The target, a YlxR family protein from Intrasporangiaceae: MGTDRTGLRPAAPGTTPRTTHGQPTRTCVGCRGTDSWSALLRVVAETDESGATRLVPDPRHRLPGRGAWLHPTGDCLDQALRRRAFGRALHTSAAPDPVAVTAYVEGLASGHEQQPKETVHPHGNRKRV

The starting design, a 63-residue minibinder: PDYENIDPAKLTQNQFEMYLMMAVESGQRERAKAIIRRFKKYAKKRGMDFDDDLEAFIRRIEQ

A model of the two together, with the target as the first chain:
Amino acid sequence: MGTDRTGLRPAAPGTTPRTTHGQPTRTCVGCRGTDSWSALLRVVAETDESGATRLVPDPRHRLPGRGAWLHPTGDCLDQALRRRAFGRALHTSAAPDPVAVTAYVEGLASGHEQQPKETVHPHGNRKRV
Amino acid sequence: PDYENIDPAKLTQNQFEMYLMMAVESGQRERAKAIIRRFKKYAKKRGMDFDDDLEAFIRRIEQ
């Protein structure tokens, strides 16, 4: 039985970078495992005019500011939310709203739901009629 | 490629991280430090923070 209690291995003083295809690695805030950043979802915090803070998925790694990194799986997302890891990693003063990141990750996991049938929508948007 | 001449405003955070890793992988620690100094100055002017993994990585390079 592996002992995970303090399964703390001091960071290998490697000095030798172990890169995957020469890409930086990051620590997932959910499971704490490392992976290349191309395999992880970057998440940032945004504050709107009302002062409300929300998590924003940044899959293209383009948004400014501090980021947190997450395996885009439900398990890692659940762990991060339960530990409030996003607020801590992103230094937010209030707990950020996770709805957008949750929807993004759930969309990836259940993307087998029927894609729109490409049928022209009769009109799902009332604004245009 | 001359890391020291790259304008920080032209780089995304991803590109900054890639250049830093390239310098480290090549054993060019002093270039990595120079890159870090330029981008810290830019980040401070713009009020940007680095994430915890990147800050830890930067600290290891600066030692």

The site on the target takes in a stretch from Arg18 to Thr27, a loop carrying His61 and Pro64 to Gly67, the strand residues Arg42 and Trp69, and Trp37 on a helix. All structures and binding outcomes described here came from computation, not experiment. Each mutant was made from the parent sequence, meaning the best design so far, and its substitutions were kept only if it outperformed that parent.

## Mutant 1: E25Y

E25Y put an aromatic ring in place of a glutamate in the binder's first helix. The starting design had no reliable pose, so Glu25 had no contacts to assign. The substitution seemed to hurt predicted binding. The mutant's placement was just as uncertain, leaving no structural explanation.

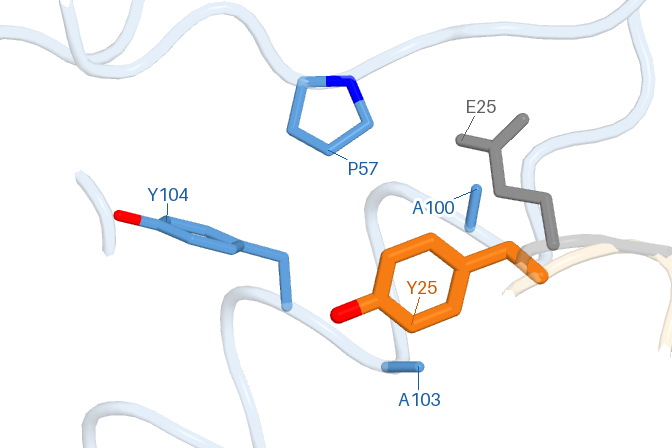
E25Y near target Pro57, Ala100, Ala103 and Tyr104, with the old binder overlaid on the new pose; the old side chain is gray, the new one orange and the target's residues blue. Dashes in these pictures mark polar contacts in a single prediction; the discussion ignores those that don't recur across predictions.

## Mutant 2: E25Y/M48W

E25Y was paired with M48W, in the loop before the binder's third helix. Neither original residue had a known partner. With these two aromatics, predicted affinity fell. There was still no trustworthy pose, and the effect of Trp48 could not be separated from that of Tyr25.

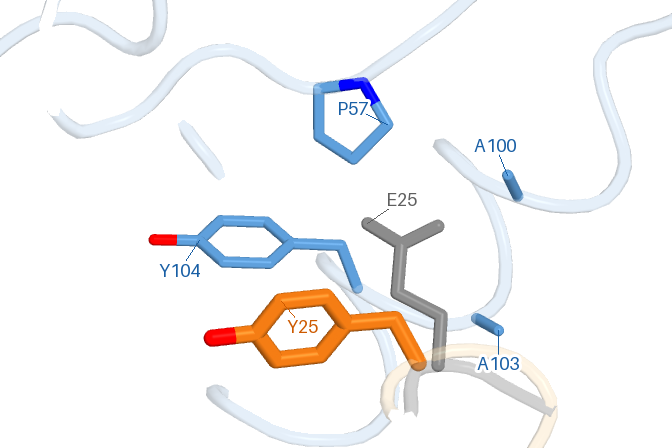
E25Y with the old binder overlaid on the new pose, beside target Pro57, Ala100, Ala103 and Tyr104.

## Mutant 3: D53A/E55I

D53A/E55I replaced two acids in the third helix, both without assignable contacts, with nonpolar residues. Predicted affinity worsened, and the pose stayed unresolved. Losing negative charge may have been unhelpful against so arginine-rich a target.

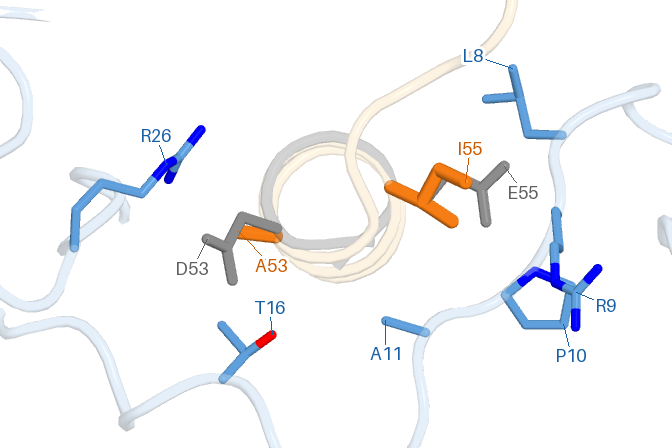
D53A/E55I with the old binder overlaid on the new pose, showing target Leu8 to Ala11, Thr16 and Arg26.

## Mutant 4: N14I/R60E

N14I made a first-helix position hydrophobic, while R60E reversed a charge in the third helix. Neither Asn14 nor Arg60 had a defined partner. The pair seemed to help predicted binding and became part of the parent sequence.

A credible pose now appeared. Ile14 lay against target Trp37 and Trp69, and Glu60 formed a salt bridge with target Arg18. Both make chemical sense, since isoleucine can cover aromatic surface and glutamate attracts an arginine, but neither could be credited alone.

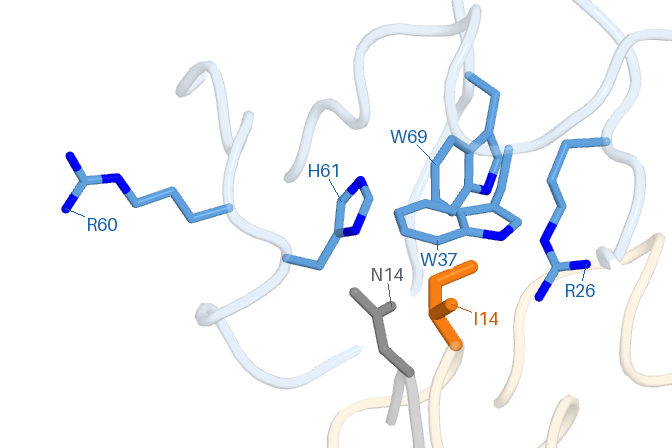
N14I among target Arg26, Trp37, Arg60, His61 and Trp69.

## Mutant 5: M22E

M22E introduced an acid in the first helix, where Met22 had made no lasting contact with the target. Predicted affinity rose sharply, and Glu22 was carried forward.

Glu22 made no lasting contact either. Elsewhere, binder Met18 settled against target Trp37, and binder Asp51 lost its packing with target Gly67. The effect was presumably indirect, perhaps through longer-range attraction to the basic target or a better seating of the helix.

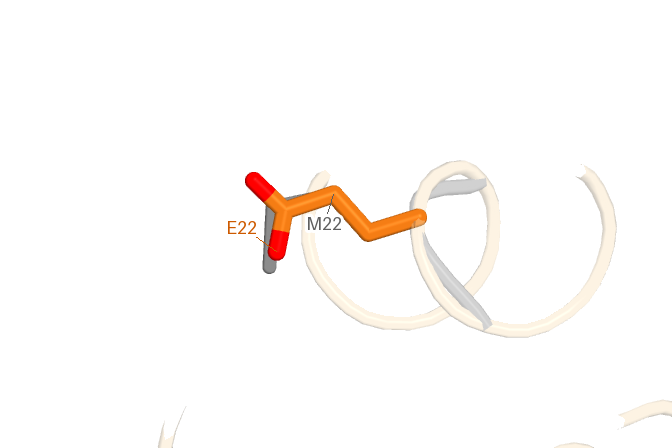
M22E with the old binder overlaid on the new pose, and no target residue near enough to draw.

## Mutant 6: A43Y/M48W

A43Y changed a second-helix residue that stayed clear of the target, and M48W enlarged a loop residue that only grazed target Pro64 and Gly65. Predicted affinity improved, and both joined the parent sequence.

Trp48 rested against Pro64 and Gly65, and binder Asp51 gained packing with target Arg26. Tyr43 found no partner. A broad indole suits a proline ring and the exposed backbone of glycine, making Trp48 the likelier contributor, although it was not tested alone.

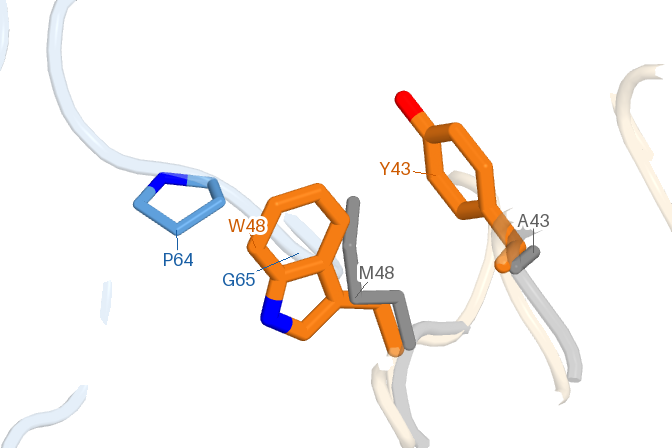
M48W/A43Y, with target Pro64 and Gly65.

## Mutant 7: I14N/D53E

I14N restored asparagine where Ile14 had touched target Pro24, Trp37 and Trp69. D53E lengthened Asp53, which lay against target Arg26 and hydrogen-bonded to Thr27, including its backbone. The combination seemed to hurt predicted binding.

Asn14 kept Trp37 and hydrogen-bonded to target His61, but gave up Pro24 and Trp69. Glu53 formed a salt bridge with Arg26 but lost both bonds to Thr27. The new polar contacts apparently did not repay those losses.

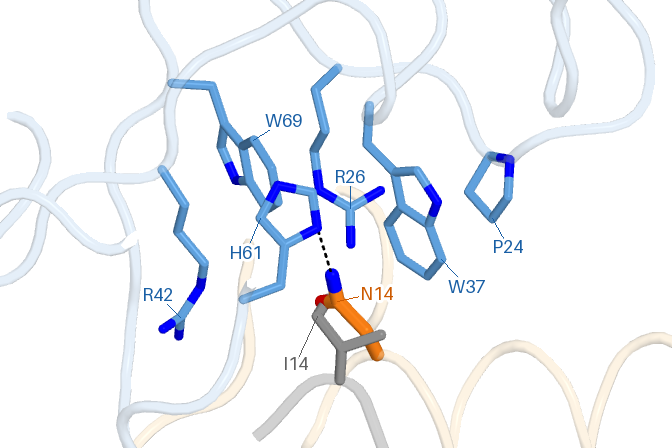
I14N with target Pro24, Arg26, Trp37, Arg42, His61 and Trp69.

## Mutant 8: I14M/D51E

I14M placed a flexible chain against target Pro24, Trp37 and Trp69. D51E extended the loop residue Asp51, which formed a salt bridge with target Arg26 and hydrogen bonds to Trp69 and the Gly67 backbone. With this pair, predicted affinity fell steeply.

Met14 kept all the old partners and added target His61, while Glu51 kept its polar bonds and also reached target Arg42. However, binder Met18 left Trp37, and binder Asp49 lost its backbone hydrogen bond with target Arg66. The longer side chains may have pushed neighboring parts of the interface out of register.

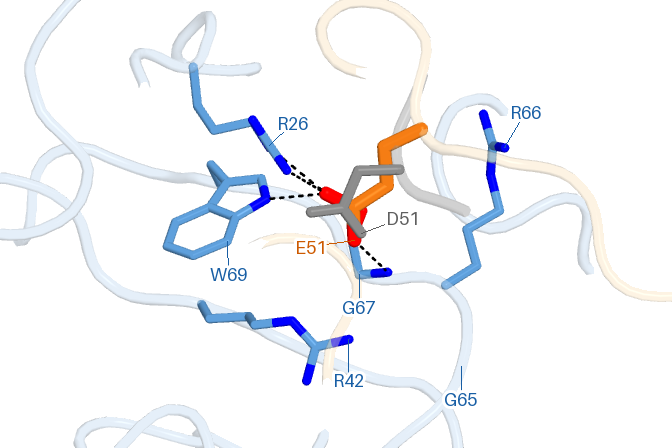
D51E with target Arg26, Arg42, Gly65 to Gly67 and Trp69.

## Mutant 9: D53N

D53N removed the charge but kept the size of Asp53, the partner of target Arg26 and Thr27. Predicted affinity worsened greatly.

Asn53 still touched Arg26, but both hydrogen bonds to Thr27 disappeared. Glutamate had lost them too, suggesting that this position needed both a carboxylate and aspartate's short reach.

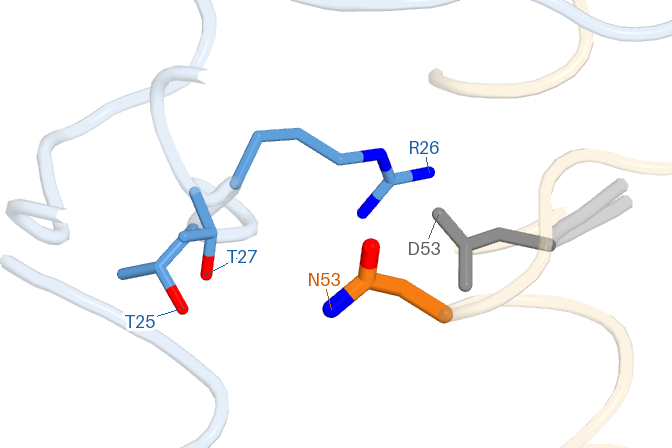
D53N beside target Thr25, Arg26 and Thr27.

## Mutant 10: E25Y/L54A

E25Y returned on the current parent, where Glu25 brushed target Thr19 to His21. L54A trimmed a third-helix leucine that just reached target Arg26. Together they seemed to hurt predicted binding badly.

Tyr25 packed against target His21 and Gly22, but the binder shifted. Its Ile14 and Glu17 left target Pro24, and its Gln13 lost a hydrogen bond to the target's Gly65 backbone. The ring may have drawn the helix out of place, or Ala54 may have weakened the binder's own packing.

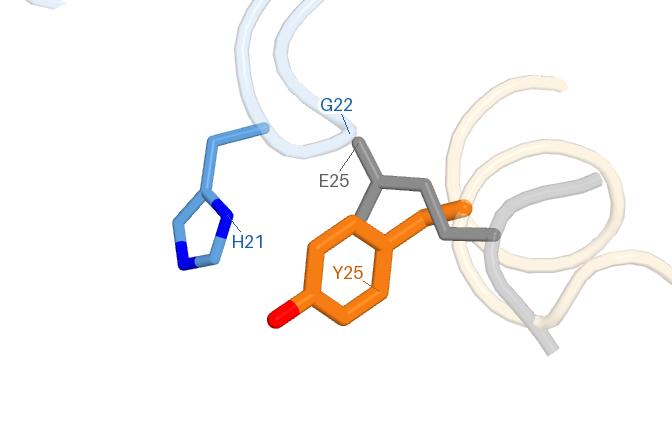
E25Y with the old binder overlaid on the new pose, next to target His21 and Gly22.

## Mutant 11: I14M/M21N

I14M again altered the contact with target Pro24, Trp37 and Trp69, this time alongside M21N. Met21, in the first helix, had lain along target Gly22, Gln23 and Pro24. Predicted affinity dropped a long way.

Asn21 turned to target Thr19 and hydrogen-bonded to the Arg18 backbone, while Met14 exchanged Pro24 for His61. Both positions thus abandoned Pro24, a plausible cause of the decline.

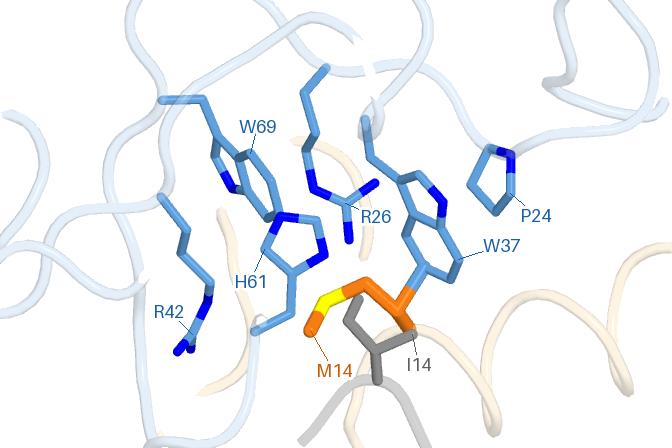
I14M with target Pro24, Arg26, Trp37, Arg42, His61 and Trp69.

## Mutant 12: M21D/L54Q

M21D put a charge where Met21 covered target Gly22 to Pro24, and L54Q made Leu54, at the edge of target Arg26, polar. Predicted affinity worsened severely, and no dependable pose remained. As with asparagine, a short polar residue at 21 probably could not replace methionine's packing, though Gln54 may also have disturbed the fold.

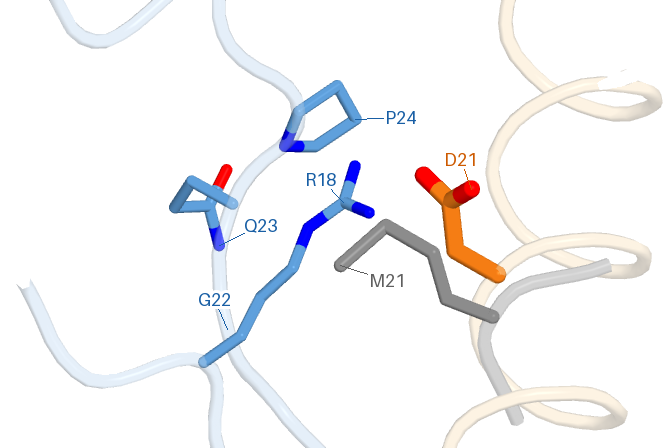
M21D overlaid on the parent's pose, with target Arg18, Gly22, Gln23 and Pro24.

## Mutant 13: E17L/F57I

E17L removed a first-helix acid that touched target Pro24 and formed a salt bridge with Arg26. F57I shrank a third-helix residue in slight contact with target Arg18. The pair seemed very damaging to predicted binding, and the binder could no longer be placed reliably. Leucine cannot form that salt bridge, but losing Phe57 might also have loosened the helical bundle.

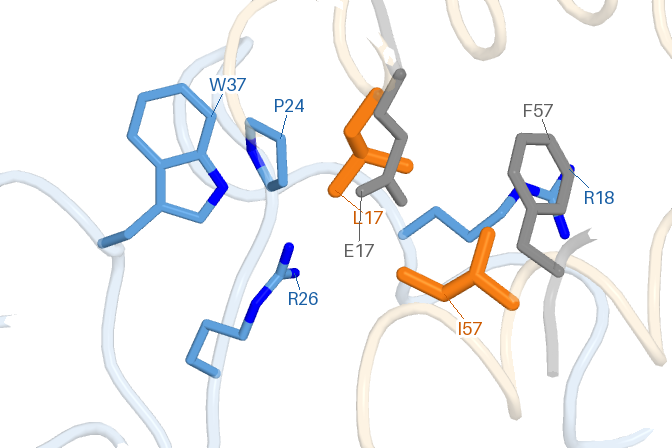
E17L/F57I with target Arg18, Pro24, Arg26 and Trp37.

## Mutant 14: I14L/E22D

I14L moved the branch point of the side chain facing target Pro24, Trp37 and Trp69, and E22D shortened an acid with no stable partner. With these conservative changes, predicted affinity fell.

Leu14 retained its predecessor's partners and added target His61, while Asp22 remained free and kept the negative charge. The contacts did not explain the decline, though side-chain shape could have mattered at either position.

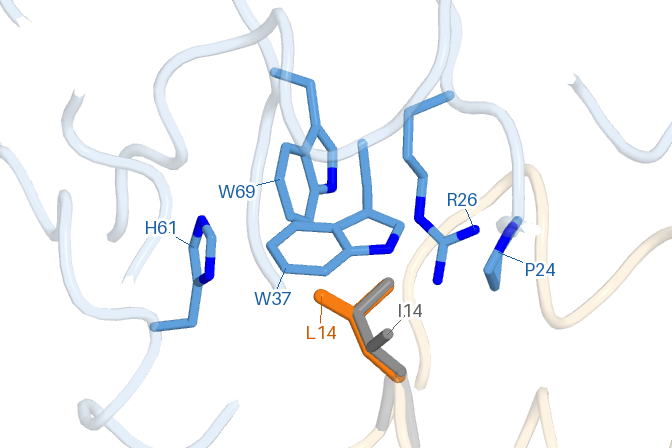
I14L with the old binder overlaid on the new pose, among target Pro24, Arg26, Trp37, His61 and Trp69.

## Mutant 15: D52S

D52S removed a third-helix acid that formed a salt bridge with target Arg66. Predicted affinity was roughly maintained, and the parent sequence was retained.

Ser52 hardly reached Arg66, and binder Asp49 lost its own salt bridge to that arginine. These ion pairs apparently contributed little, perhaps because water competes well for exposed charges.

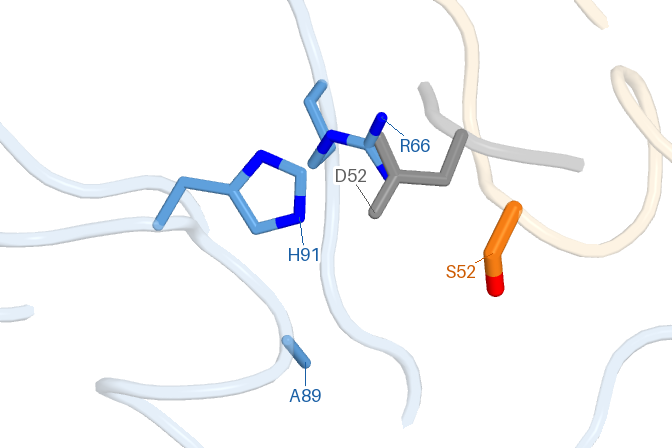
D52S with target Arg66, Ala89 and His91.

## Mutant 16: F50W/D52E

F50W enlarged a loop residue that skimmed target Arg66, and D52E lengthened the acid paired with that arginine. They seemed to hurt predicted binding.

Trp50 made a backbone hydrogen bond with Arg66, Glu52 lost the salt bridge, and the pose moved. Binder Met21 left target Gln23, and binder Asp51 traded packing on target Arg26 for contacts with Arg42, Gly67 and Trp69. Since Ser52 had lost the same bridge harmlessly, the rearrangement was the likelier cause.

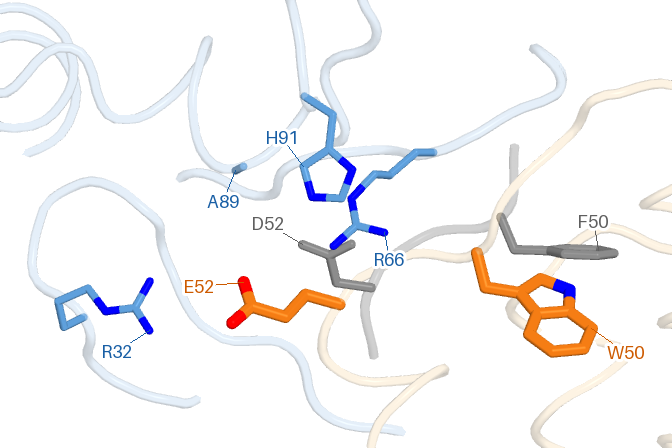
D52E/F50W with target Arg32, Arg66, Ala89 and His91.

## Mutant 17: D51I

D51I put a hydrophobic side chain in place of the aspartate linking target Arg26, Gly67 and Trp69. Predicted affinity fell drastically, and no convincing pose survived. Isoleucine can neither pair with arginine nor accept hydrogen bonds through its side chain, so it probably left this polar cluster unsatisfied.

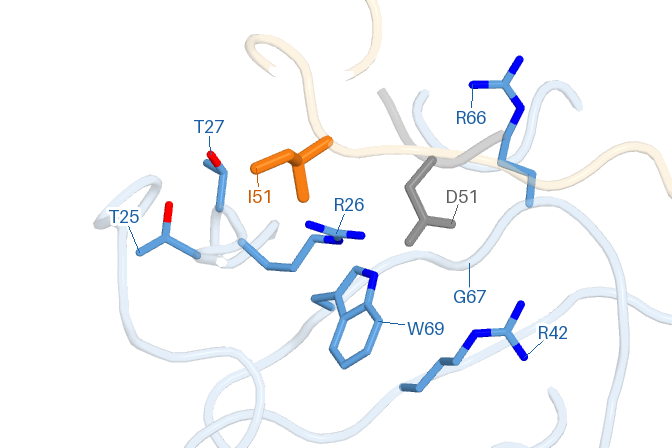
D51I overlaid on the parent's pose, with target Thr25 to Thr27, Arg42, Arg66, Gly67 and Trp69.

## What the target wants

The best design was mutant 6, carrying N14I/M22E/A43Y/M48W/R60E. It had a confidently modelled interface and far better predicted binding than the starting design.

Its sequence: PDYENIDPAKLTQIQFEMYLMEAVESGQRERAKAIIRRFKKYYKKRGWDFDDDLEAFIREIEQ

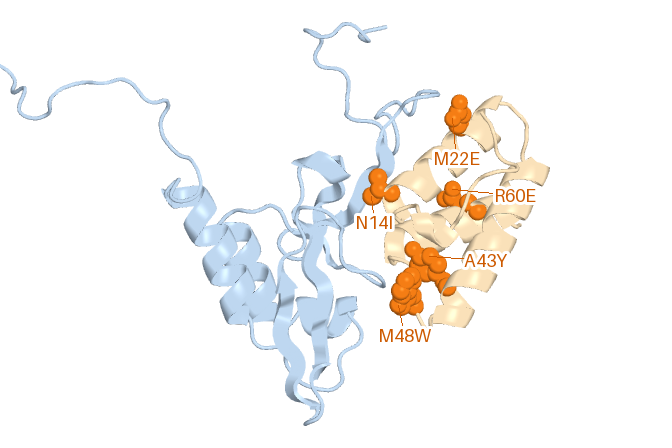
The final complex, with the target pale blue, the binder pale orange and the side chains that differ from the start as orange spheres.

The predictions favor a hydrophobic face on the binder's first helix, with Ile14 against target Pro24, Trp37 and Trp69, Met18 against Pro24 and Trp37, and Met21 along Gly22 to Pro24. Every replacement of Ile14 or Met21 fared worse, though always with a second substitution. Binder Gln13 and Trp48 complete this packing with a hydrogen bond to the target's Gly65 backbone and an aromatic cover for Pro64 and Gly65.

They also favor binder acids around target Arg26: Glu17 and Asp51 for salt bridges, with Asp51 also bonding to Gly67 and Trp69, and Asp53 for hydrogen bonds to Thr27. Single substitutions made the case for Asp51 and Asp53 the clearest. Binder Glu22 helped without a steady contact, and Glu60 arrived in an improved mutant but kept no firm place in the final interface. The salt bridges from binder Asp49 and Asp52 to target Arg66 appeared dispensable.

The predictions argue against neutralizing or lengthening the binder's aspartates at 51 and 53, placing short polar residues at 14 or 21, or putting tyrosine at 25. Extra contacts were no guarantee of better predicted binding, especially when they came with a shifted pose.